# Fitting a minibinder to a STAS/SEC14 domain

The surface we set our eyes on was a patch where a strand, helices and nearby loops came together on a STAS/SEC14 domain-containing protein from Maricaulis. A helical minibinder of 78 residues covered it. Every structure and effect here came from a computed prediction, and none was confirmed by experiment.

The target sequence: MAQAYSMEGFEIRIDGNVLEMRTEGMRTSEMATDPGRSFQSFLNNTDVRGILFDVRGAHYKFTDIEWDERARLLGRLCHHVPTAIISRPDQSAQIARIVEQIEIRGGMALACRSRRSARDWIDTLTETNPTG

The starting binder: MSEEEKIARAARLFRIVREEGSMNEGALIQIARKFGFRLTEEEWEEVGRRMRETLGGRPPSDEEFMRLFFRVLREVRR

Computed backbone of the complex, before any changes:
């Protein structure tokens, strides 16, 4: 099973059974097709306990309609495990839409500013015996 | 898991959500669901009412809030 996948502006890896996806640079809806397929493949072939998106380096060129479609897709794909999304303050409205789509499907999601917060949240939700 | 361990973990989750500015009603529902509480919409309304009545104007710590929350959840679930 693949532990990592990378292409320009996009990286997927598994770290402690958490699926981490990082995007950076200018991102159009068309550019999201192959990364989206790769993400789905990792989810289908890996038994993960959580999902972490790091979009702080990304500058999306999506229309409002494209954002709605992406939020609904991520809601369908990510509601089965805790999902944390690390973003910049100027991305808050778009990330809130994604969080909403996960939550209305019964999933757990967090919008946050750092990998530490993202991993602490996922780890606390999924660890059997957390330290102190 | 002991009751105190549940409260401590729930308080940690609550603190992270609060400090990230992501607090909403859904976050509390998710924490409750994680710890085995699945309530109807009517039951959630009753939980909200009891929480407001009990807390009044006193601001609780995250641990105090979660302790009350779990107590109310148990009462309403019955």
């Amino acid at each position: 099973m693949a532990q990592a996948y990378s292409m320009e502006g996009f990286e997927i890896r598994i770290d402690g059974n958490v699926l981490e996806m990082r995007t950076e640079g200018m991102r159009t809806s068309e550019m999201a097709t192959d990364p989206g397929r790769s993400f789905q493949s990792f989810l289908n072939n890996t038994d993960v306990r959580g999902i972490l998106f790091d979009v702080r380096g990304a500058h999306y060129k999506f229309t409002d309609i494209e954002w709605d479609e992406r939020a609904r897709l991520l809601g369908r794909l990510c509601h089965h495990v805790p999902t944390a999304i690390i973003s910049r303050p100027d991305q808050s409205a778009q990330i809130a839409r994604i969080v909403e789509q996960i939550e209305i499907r019964g999933g757990m999601a967090l919008a946050c500013r750092s990998r530490r917060s993202a991993r602490d949240w996922i780890d606390t939700l999924t660890e059997t015996n957390p330290t102190g | 898991m002991s009751e105190e361990e549940k409260i401590a973990r729930a308080a940690r989750l609550f603190r992270i959500v609060r400090e990230e500015g992501s607090m909403n009603e859904g976050a509390l529902i998710q924490i409750a669901r994680k710890f085995g509480f699945r309530l109807t919409e009517e039951e959630w309304e009753e939980v909200g009412r009891r929480m407001r009545e009990t807390l009044g104007g006193r601001p609780p710590s995250d641990e105090e809030f979660m302790r009350l929350f779990f107590r109310v959840l148990r009462e309403v679930r019955r």

The binder's first helix lay along the target helix bearing Trp121, Thr124 and Leu125, while its second reached toward target Glu103 and the strand from Met108 to Cys112. Throughout, residues numbered 99 or higher belong to the target and the rest to the binder. Each step made substitutions in the best design so far, which I'll call the template.

## Step 1: p.Leu13Trp

We began with p.Leu13Trp, at a first-helix leucine that rested against target Thr124 and Leu125. The variant was flagged as probably looser than the template in the prediction. It had no reliable placement on the target, so we can only infer that the bulky indole did not fit where leucine had.

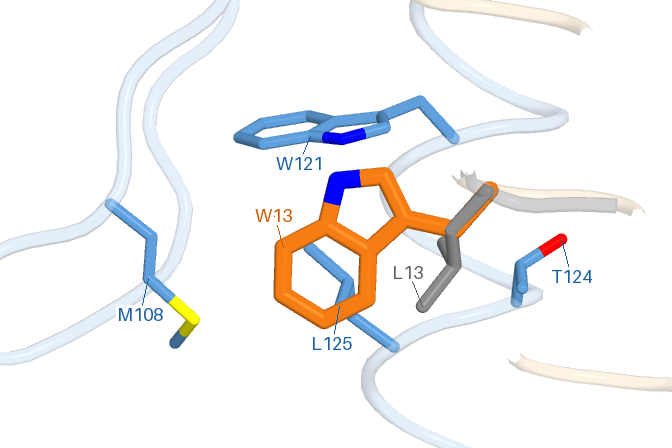
The site of p.Leu13Trp, with the old side chain gray, the new one orange, and target Met108, Trp121, Thr124 and Leu125 blue. The close-ups each come from a single predicted structure, whose polar contacts are dashed; only those that persist from model to model count as bonds in the text.

## Step 2: p.Arg9Glu, p.Met23Leu, p.Arg77Glu

In the first helix, Arg9 hydrogen-bonded to the backbone of target Thr124 and Glu127 and touched Pro130. Met23 and Arg77, both in loops, made no lasting contact. Under these substitutions, predicted binding was far worse, and no dependable complex emerged. Glutamate at position 9 could not donate arginine's hydrogen bonds and may have been repelled by Glu127, though its share of the loss was not isolated.

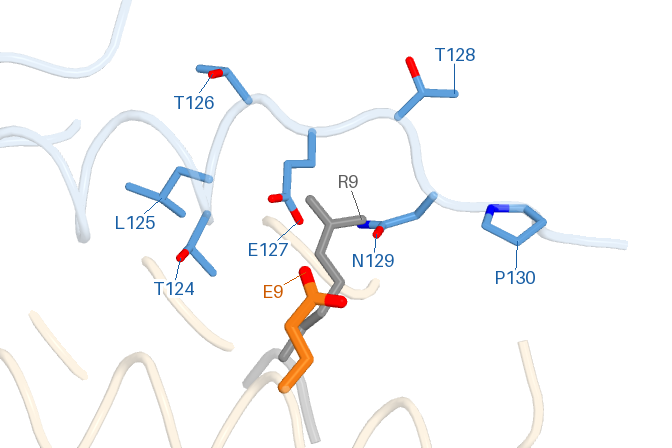
The p.Arg9Glu substitution beside the target stretch from Thr124 to Pro130.

## Step 3: p.Arg9Lys, p.Ala27Lys, p.Lys34His

Here Arg9, with those backbone bonds, changed alongside two second-helix residues: Ala27, which had no consistent partner, and Lys34, which leaned on target Leu125 and bonded to its backbone. Now, when it came to this trio, modelled binding got far better, and the variant became the template.

Lys9 simply rested on Thr124, and His34 lay against Met108 and Leu125. Lys27 formed a salt bridge with target Glu103, hydrogen-bonded to the backbone of Ala109 and touched Leu110. Its long, charged side chain plausibly reached partners that alanine could not, but the gain belonged to all three substitutions together.

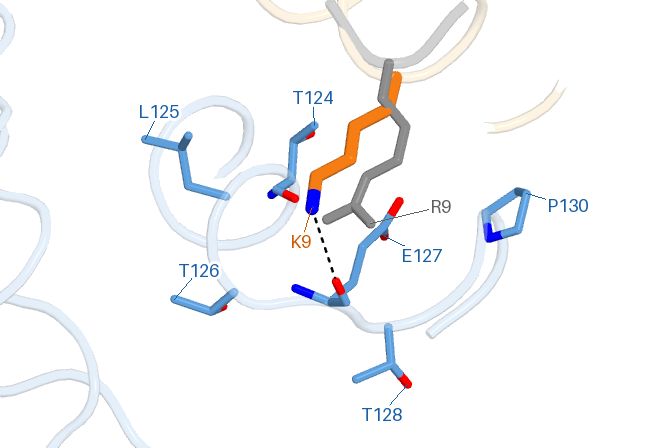
The p.Arg9Lys substitution near target Thr124, Glu127 and Pro130.

## Step 4: p.Arg12Lys

Arg12, on the first helix, touched target Thr124 and made a salt bridge with Glu127. Against the target, the p.Arg12Lys variant was predicted to perform about on par with the template, which we kept. Lys12 lost the salt bridge but stayed against Thr124 and hydrogen-bonded to it. Perhaps one interaction offset the other, or the bridge was worth little.

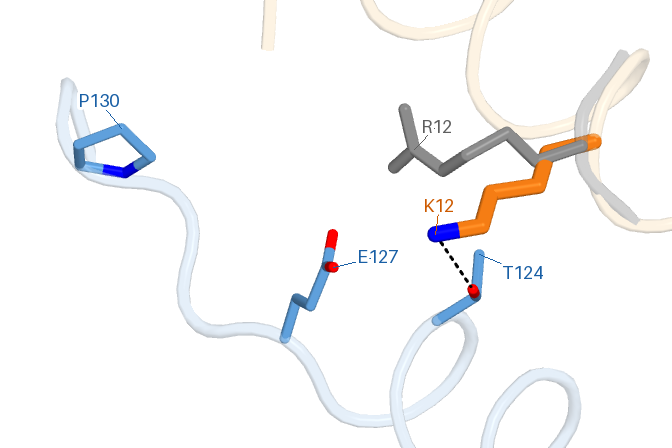
The p.Arg12Lys substitution with target Thr124, Glu127 and Pro130.

## Step 5: p.Glu20Leu

Late in the first helix, Glu20 sat against target Cys112 and Ser117, hydrogen-bonding to Ser117 and the backbone of Arg113. The p.Glu20Leu variant showed poorer predicted binding and was set aside.

Leucine touched Leu110 and Cys112, but the hydrogen bonds vanished, as did the one from binder Ser22 to the backbone of target Ala111. Nonpolar contact apparently could not replace a carboxylate facing hydrogen-bond donors.

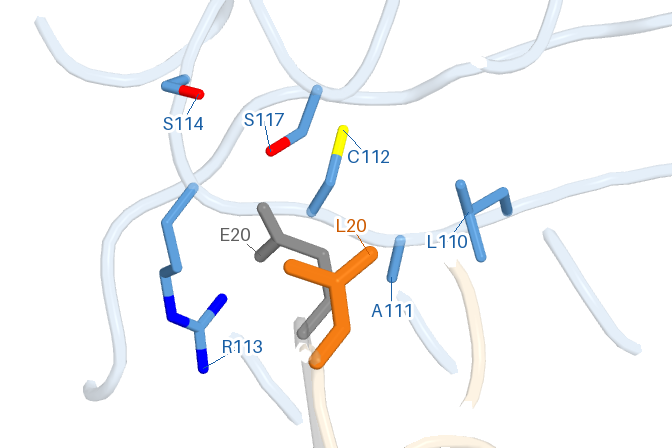
The p.Glu20Leu substitution among target Leu110, Cys112, Arg113 and Ser117.

## Step 6: p.Lys27Val

Next came p.Lys27Val, at the lysine that engaged target Glu103, Ala109 and Leu110. The calculation flagged it as probably looser than the template, so lysine stayed. Short, uncharged valine held no stable contact with the target. This single substitution suggested that lysine's reach and charge mattered, although valine's low preference for helices may also have counted.

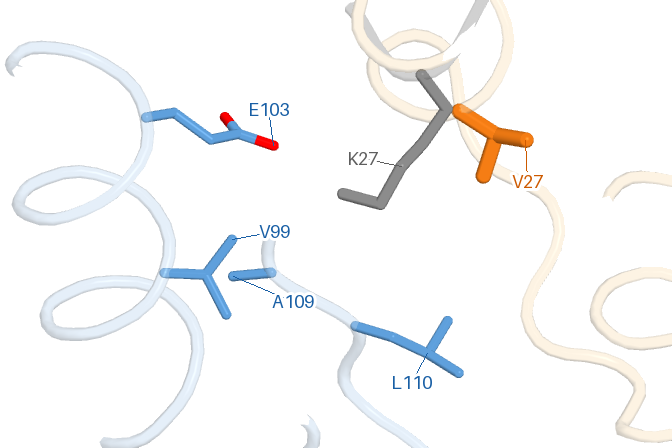
The p.Lys27Val substitution opposite target Val99, Glu103, Ala109 and Leu110.

## Step 7: p.Leu13His

We returned to Leu13 and its seat on target Thr124 and Leu125. Under p.Leu13His, computed binding was far worse, and the binder could not be placed with any certainty. Burying a polar ring is costly without hydrogen-bond partners. Taken with the tryptophan result, this suggested a site suited to a medium-sized aliphatic side chain.

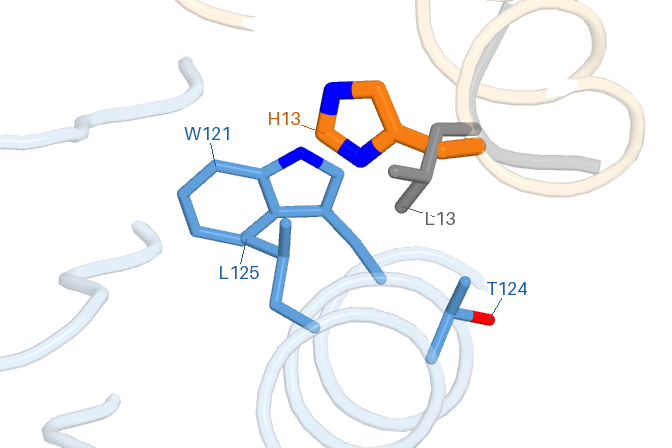
The p.Leu13His substitution beside target Trp121, Thr124 and Leu125.

## Step 8: p.Glu5Asp, p.Glu20Phe, p.Lys27Arg

Glu5, early in the first helix, only grazed target Pro130, whereas Glu20 bonded to Arg113 and Ser117, and Lys27 to Glu103 and Ala109. When it came to this combination, predicted binding got far worse, leaving no trustworthy contacts to inspect. Losing the Glu20 carboxylate was a reasonable suspect after step 5, but the two conservative substitutions could not be cleared.

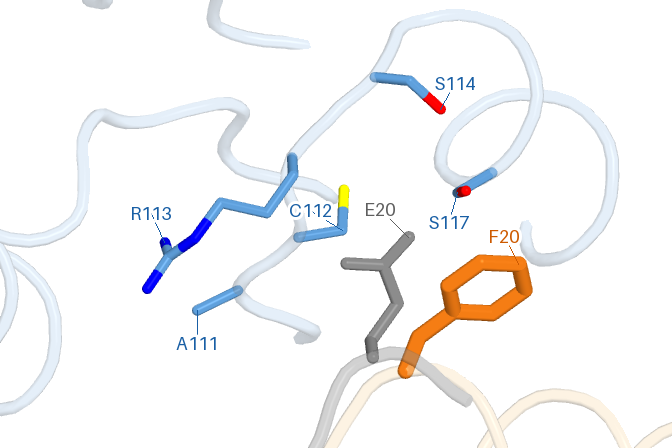
The p.Glu20Phe substitution near target Cys112, Arg113 and Ser117.

## Step 9: p.Glu5Ile, p.Lys9Ile, p.Leu13Gly

All three positions lay on the first helix, where Glu5 brushed target Pro130, Lys9 met Thr124, and Leu13 covered Thr124 and Leu125. Against the target, the modelled variant performed far worse than the template, and its position was unresolved. Glycine removes the side chain and tends to destabilize helices, so it may have hurt twice over, whatever the isoleucines contributed.

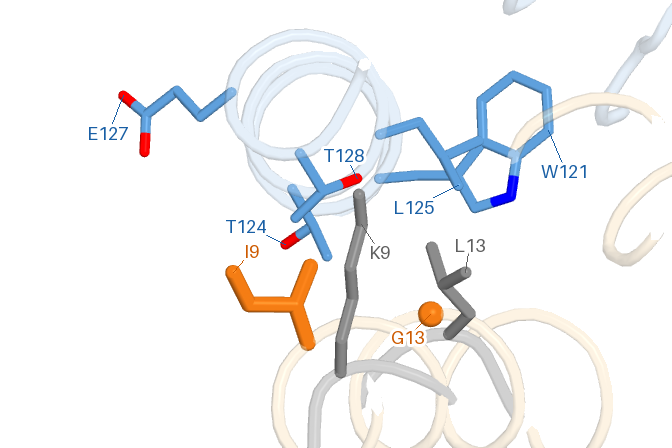
The p.Lys9Ile and p.Leu13Gly substitutions along target Trp121, Thr124, Leu125 and Glu127.

## Step 10: p.Lys27Ala, p.Gln30Ser, p.Glu41Asp

Lys27 shared target Glu103 with its helix neighbour Gln30, which hydrogen-bonded to that glutamate and also touched Met108. Glu41, in the third helix, had no regular contact. This variant showed poorer computed binding than the template.

Ala27 lost the lysine's contacts, Ser30 kept only Met108, and Asp41 stayed uninvolved. The shorter side chains at 27 and 30 had both let go of Glu103, which probably explained the decline.

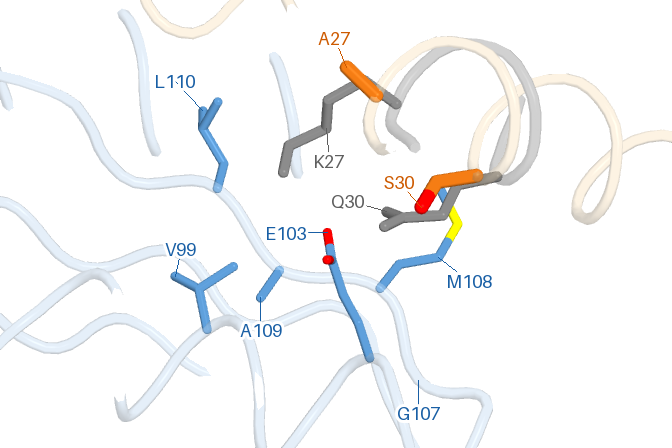
The p.Gln30Ser and p.Lys27Ala substitutions facing target Glu103, Met108, Ala109 and Leu110.

## Step 11: p.Lys9Glu, p.Leu13Ala, p.Ile16Val

Along one face of the first helix, Lys9 touched target Thr124, Leu13 touched Thr124 and Leu125, and Ile16 touched Asp120 and Trp121. Under these substitutions, binding was expected to be far worse, and no convincing arrangement appeared. Trimming two nonpolar side chains while placing an acid near Glu127 could have undermined that whole face, though the effects could not be separated.

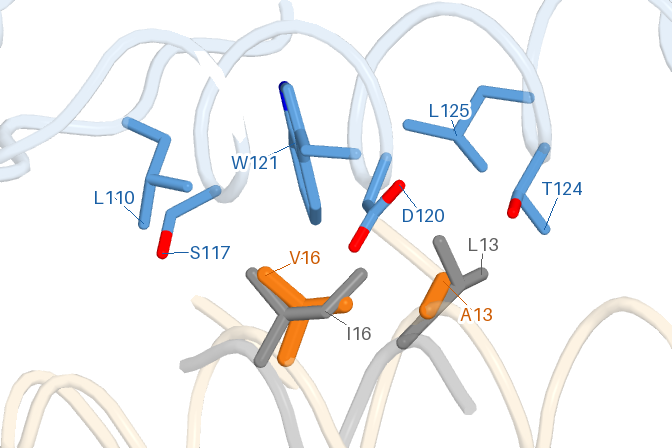
The p.Ile16Val and p.Leu13Ala substitutions with target Asp120, Trp121, Thr124 and Leu125.

## Step 12: p.Gly26Arg

Gly26, in the second helix, had no persistent contact with the target. Now, with p.Gly26Arg, predicted binding got better, and this became the template. Arg26 made a salt bridge with target Glu103, joining Lys27 around that acid. The added charge pairing was a likely reason, and replacing glycine may also have steadied the helix.

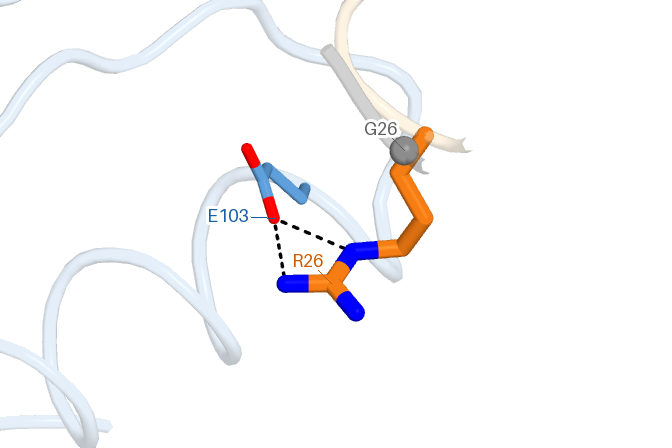
The p.Gly26Arg substitution and target Glu103.

## Step 13: p.Lys9Ile, p.Ile16Tyr, p.Val17Phe

In this template's first helix, Lys9 touched target Thr124 and bonded to its backbone, Ile16 met Asp120 and Trp121, and Val17 met Leu110. Against the target, the variant was computed to perform far worse than the template.

Ile9 moved to Thr128, Tyr16 added Ser117 and a hydrogen bond to Asp120, and Phe17 added Trp121. Binder Met1 and His34 also picked up Thr128. However, Glu20 no longer nestled against Ser117, and Ser22 and Lys27 lost their bonds to the target strand's backbone. The added bulk may have shifted the binder, trading useful contacts for less useful ones.

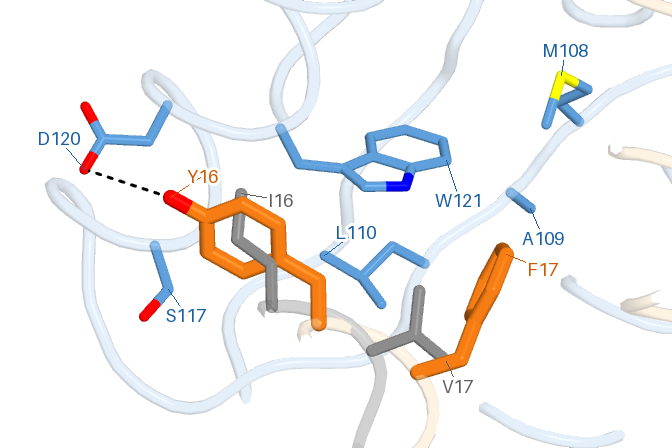
The p.Ile16Tyr and p.Val17Phe substitutions among target Leu110, Ser117, Asp120 and Trp121.

## Step 14: p.Arg12Leu, p.Val17Phe, p.Ser22Glu

Arg12 touched target Thr124 and paired with Glu127, Val17 lay on Leu110, and the loop residue Ser22 bonded to the backbone of Ala111. This variant showed better predicted binding, and all three substitutions entered the template.

Leu12 kept Thr124, Phe17 spanned Leu110 and Trp121, and Glu22 rested on Ala111 without the hydrogen bond. Meanwhile, binder Lys9 took over the Glu127 salt bridge, and Ile16 gained Leu110. Fuller nonpolar packing plausibly helped, though no substitution was tested alone. Phe17 was evidently acceptable in this company, which pointed to its partners, or crowding with them, as the trouble in step 13.

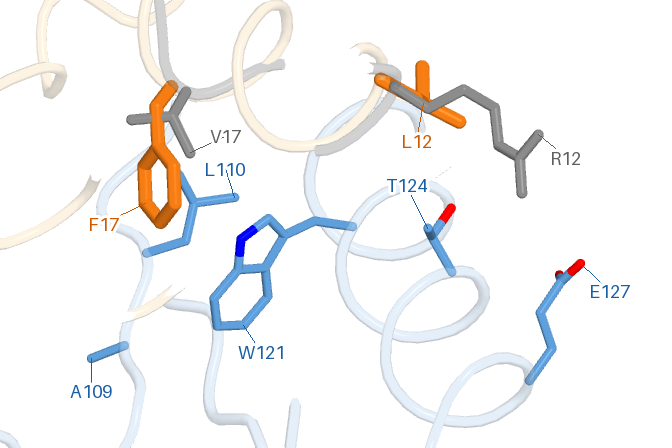
The p.Val17Phe and p.Arg12Leu substitutions with target Leu110, Trp121, Thr124 and Glu127.

## Step 15: p.Glu20Asp

Glu20 still lay on target Cys112 and bonded to Ser117 and the Arg113 backbone. When it came to p.Glu20Asp, modelled binding got worse, so glutamate remained.

Aspartate preserved those bonds and even pressed against Arg113, but binder Glu22 lost touch with Ala111. The contacts did not fully explain the result; the shorter side chain may have needed a less favorable position to reach the same partners.

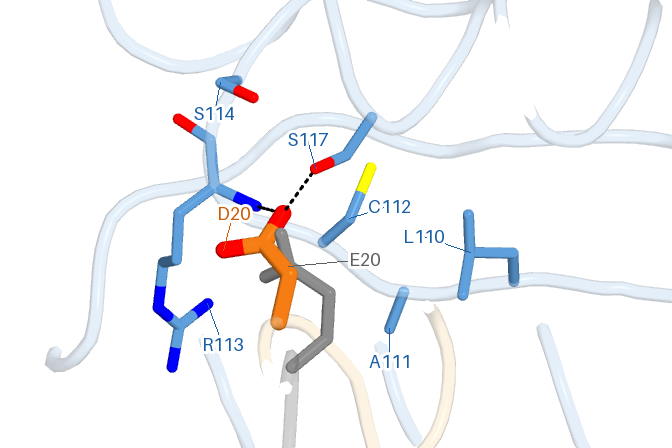
The p.Glu20Asp substitution beside target Ala111, Cys112, Arg113 and Ser117.

## Step 16: p.Leu12Gln, p.Glu20Leu, p.His34Phe

Leu12 rested on target Thr124, Glu20 held Arg113 and Ser117, and His34 now hydrogen-bonded to Thr128 and the backbone of Leu125. The prediction flagged this set as probably much looser than the template, with no settled binding geometry. Leucine at 20 had already been unfavorable alone, and phenylalanine's inability to make histidine's hydrogen bonds may have deepened the loss.

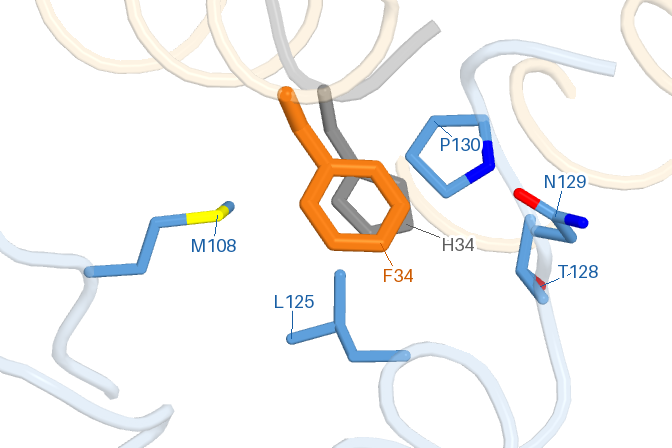
The p.His34Phe substitution near target Met108, Leu125 and Thr128.

## Step 17: p.Ile16Trp, p.Glu20His, p.Arg26Trp

Ile16 sat among target Leu110, Asp120 and Trp121, Glu20 bonded to Arg113 and Ser117, and Arg26 paired with Glu103. Under these substitutions, predicted binding was far worse, and the complex was too uncertain to read. Crowding at 16, the missing carboxylate at 20 and the lost charge at 26 were all possible causes.

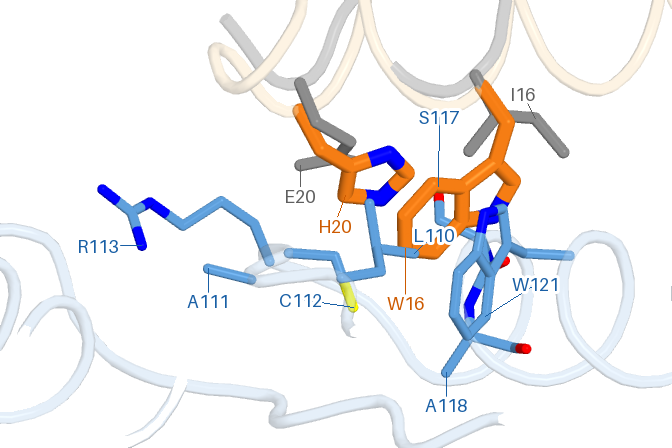
The p.Ile16Trp and p.Glu20His substitutions, with the variant overlaid on the earlier design's pose, near target Leu110, Cys112, Arg113, Ser117 and Trp121.

## What this target wanted from a binder

The best design was the template from step 14: MSEEEKIAKAALLFRIFREEGEMNERKLIQIARHFGFRLTEEEWEEVGRRMRETLGGRPPSDEEFMRLFFRVLREVRR

It carried p.Arg9Lys, p.Arg12Leu, p.Val17Phe, p.Ser22Glu, p.Gly26Arg, p.Ala27Lys and p.Lys34His. Its interface was confidently modelled, and its predicted binding was far better than that of the start.

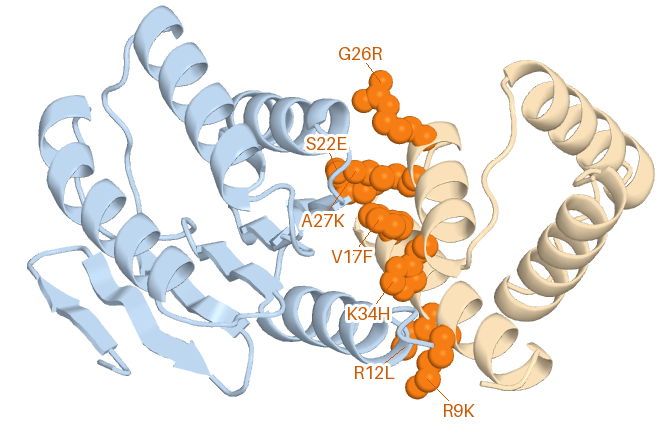
The whole final complex, with the target pale blue, the binder pale orange, and side chains that differ from the start as orange spheres.

The predictions favored a closely fitted nonpolar centre, with binder Leu13, Ile16 and Phe17 over target Leu110, Trp121, Thr124 and Leu125. The clearest evidence concerned position 13, where every variant without leucine fell behind.

Around that centre, they favored polar side chains with enough reach: glutamate at 20 for target Ser117 and the Arg113 backbone, and positive charges at 26 and 27, accompanied by Gln30, for target Glu103. Lys9 near target Glu127 and His34 near Leu125 and Thr128 also fitted, though their support came only from combined substitutions. Position 12 appeared more forgiving.

The predictions argued against shortening Glu20 or making it nonpolar, and against withdrawing side chains from Glu103. With less certainty, because those changes came in groups, they also disfavored glutamate or isoleucine at binder position 9 and large aromatic rings at 16.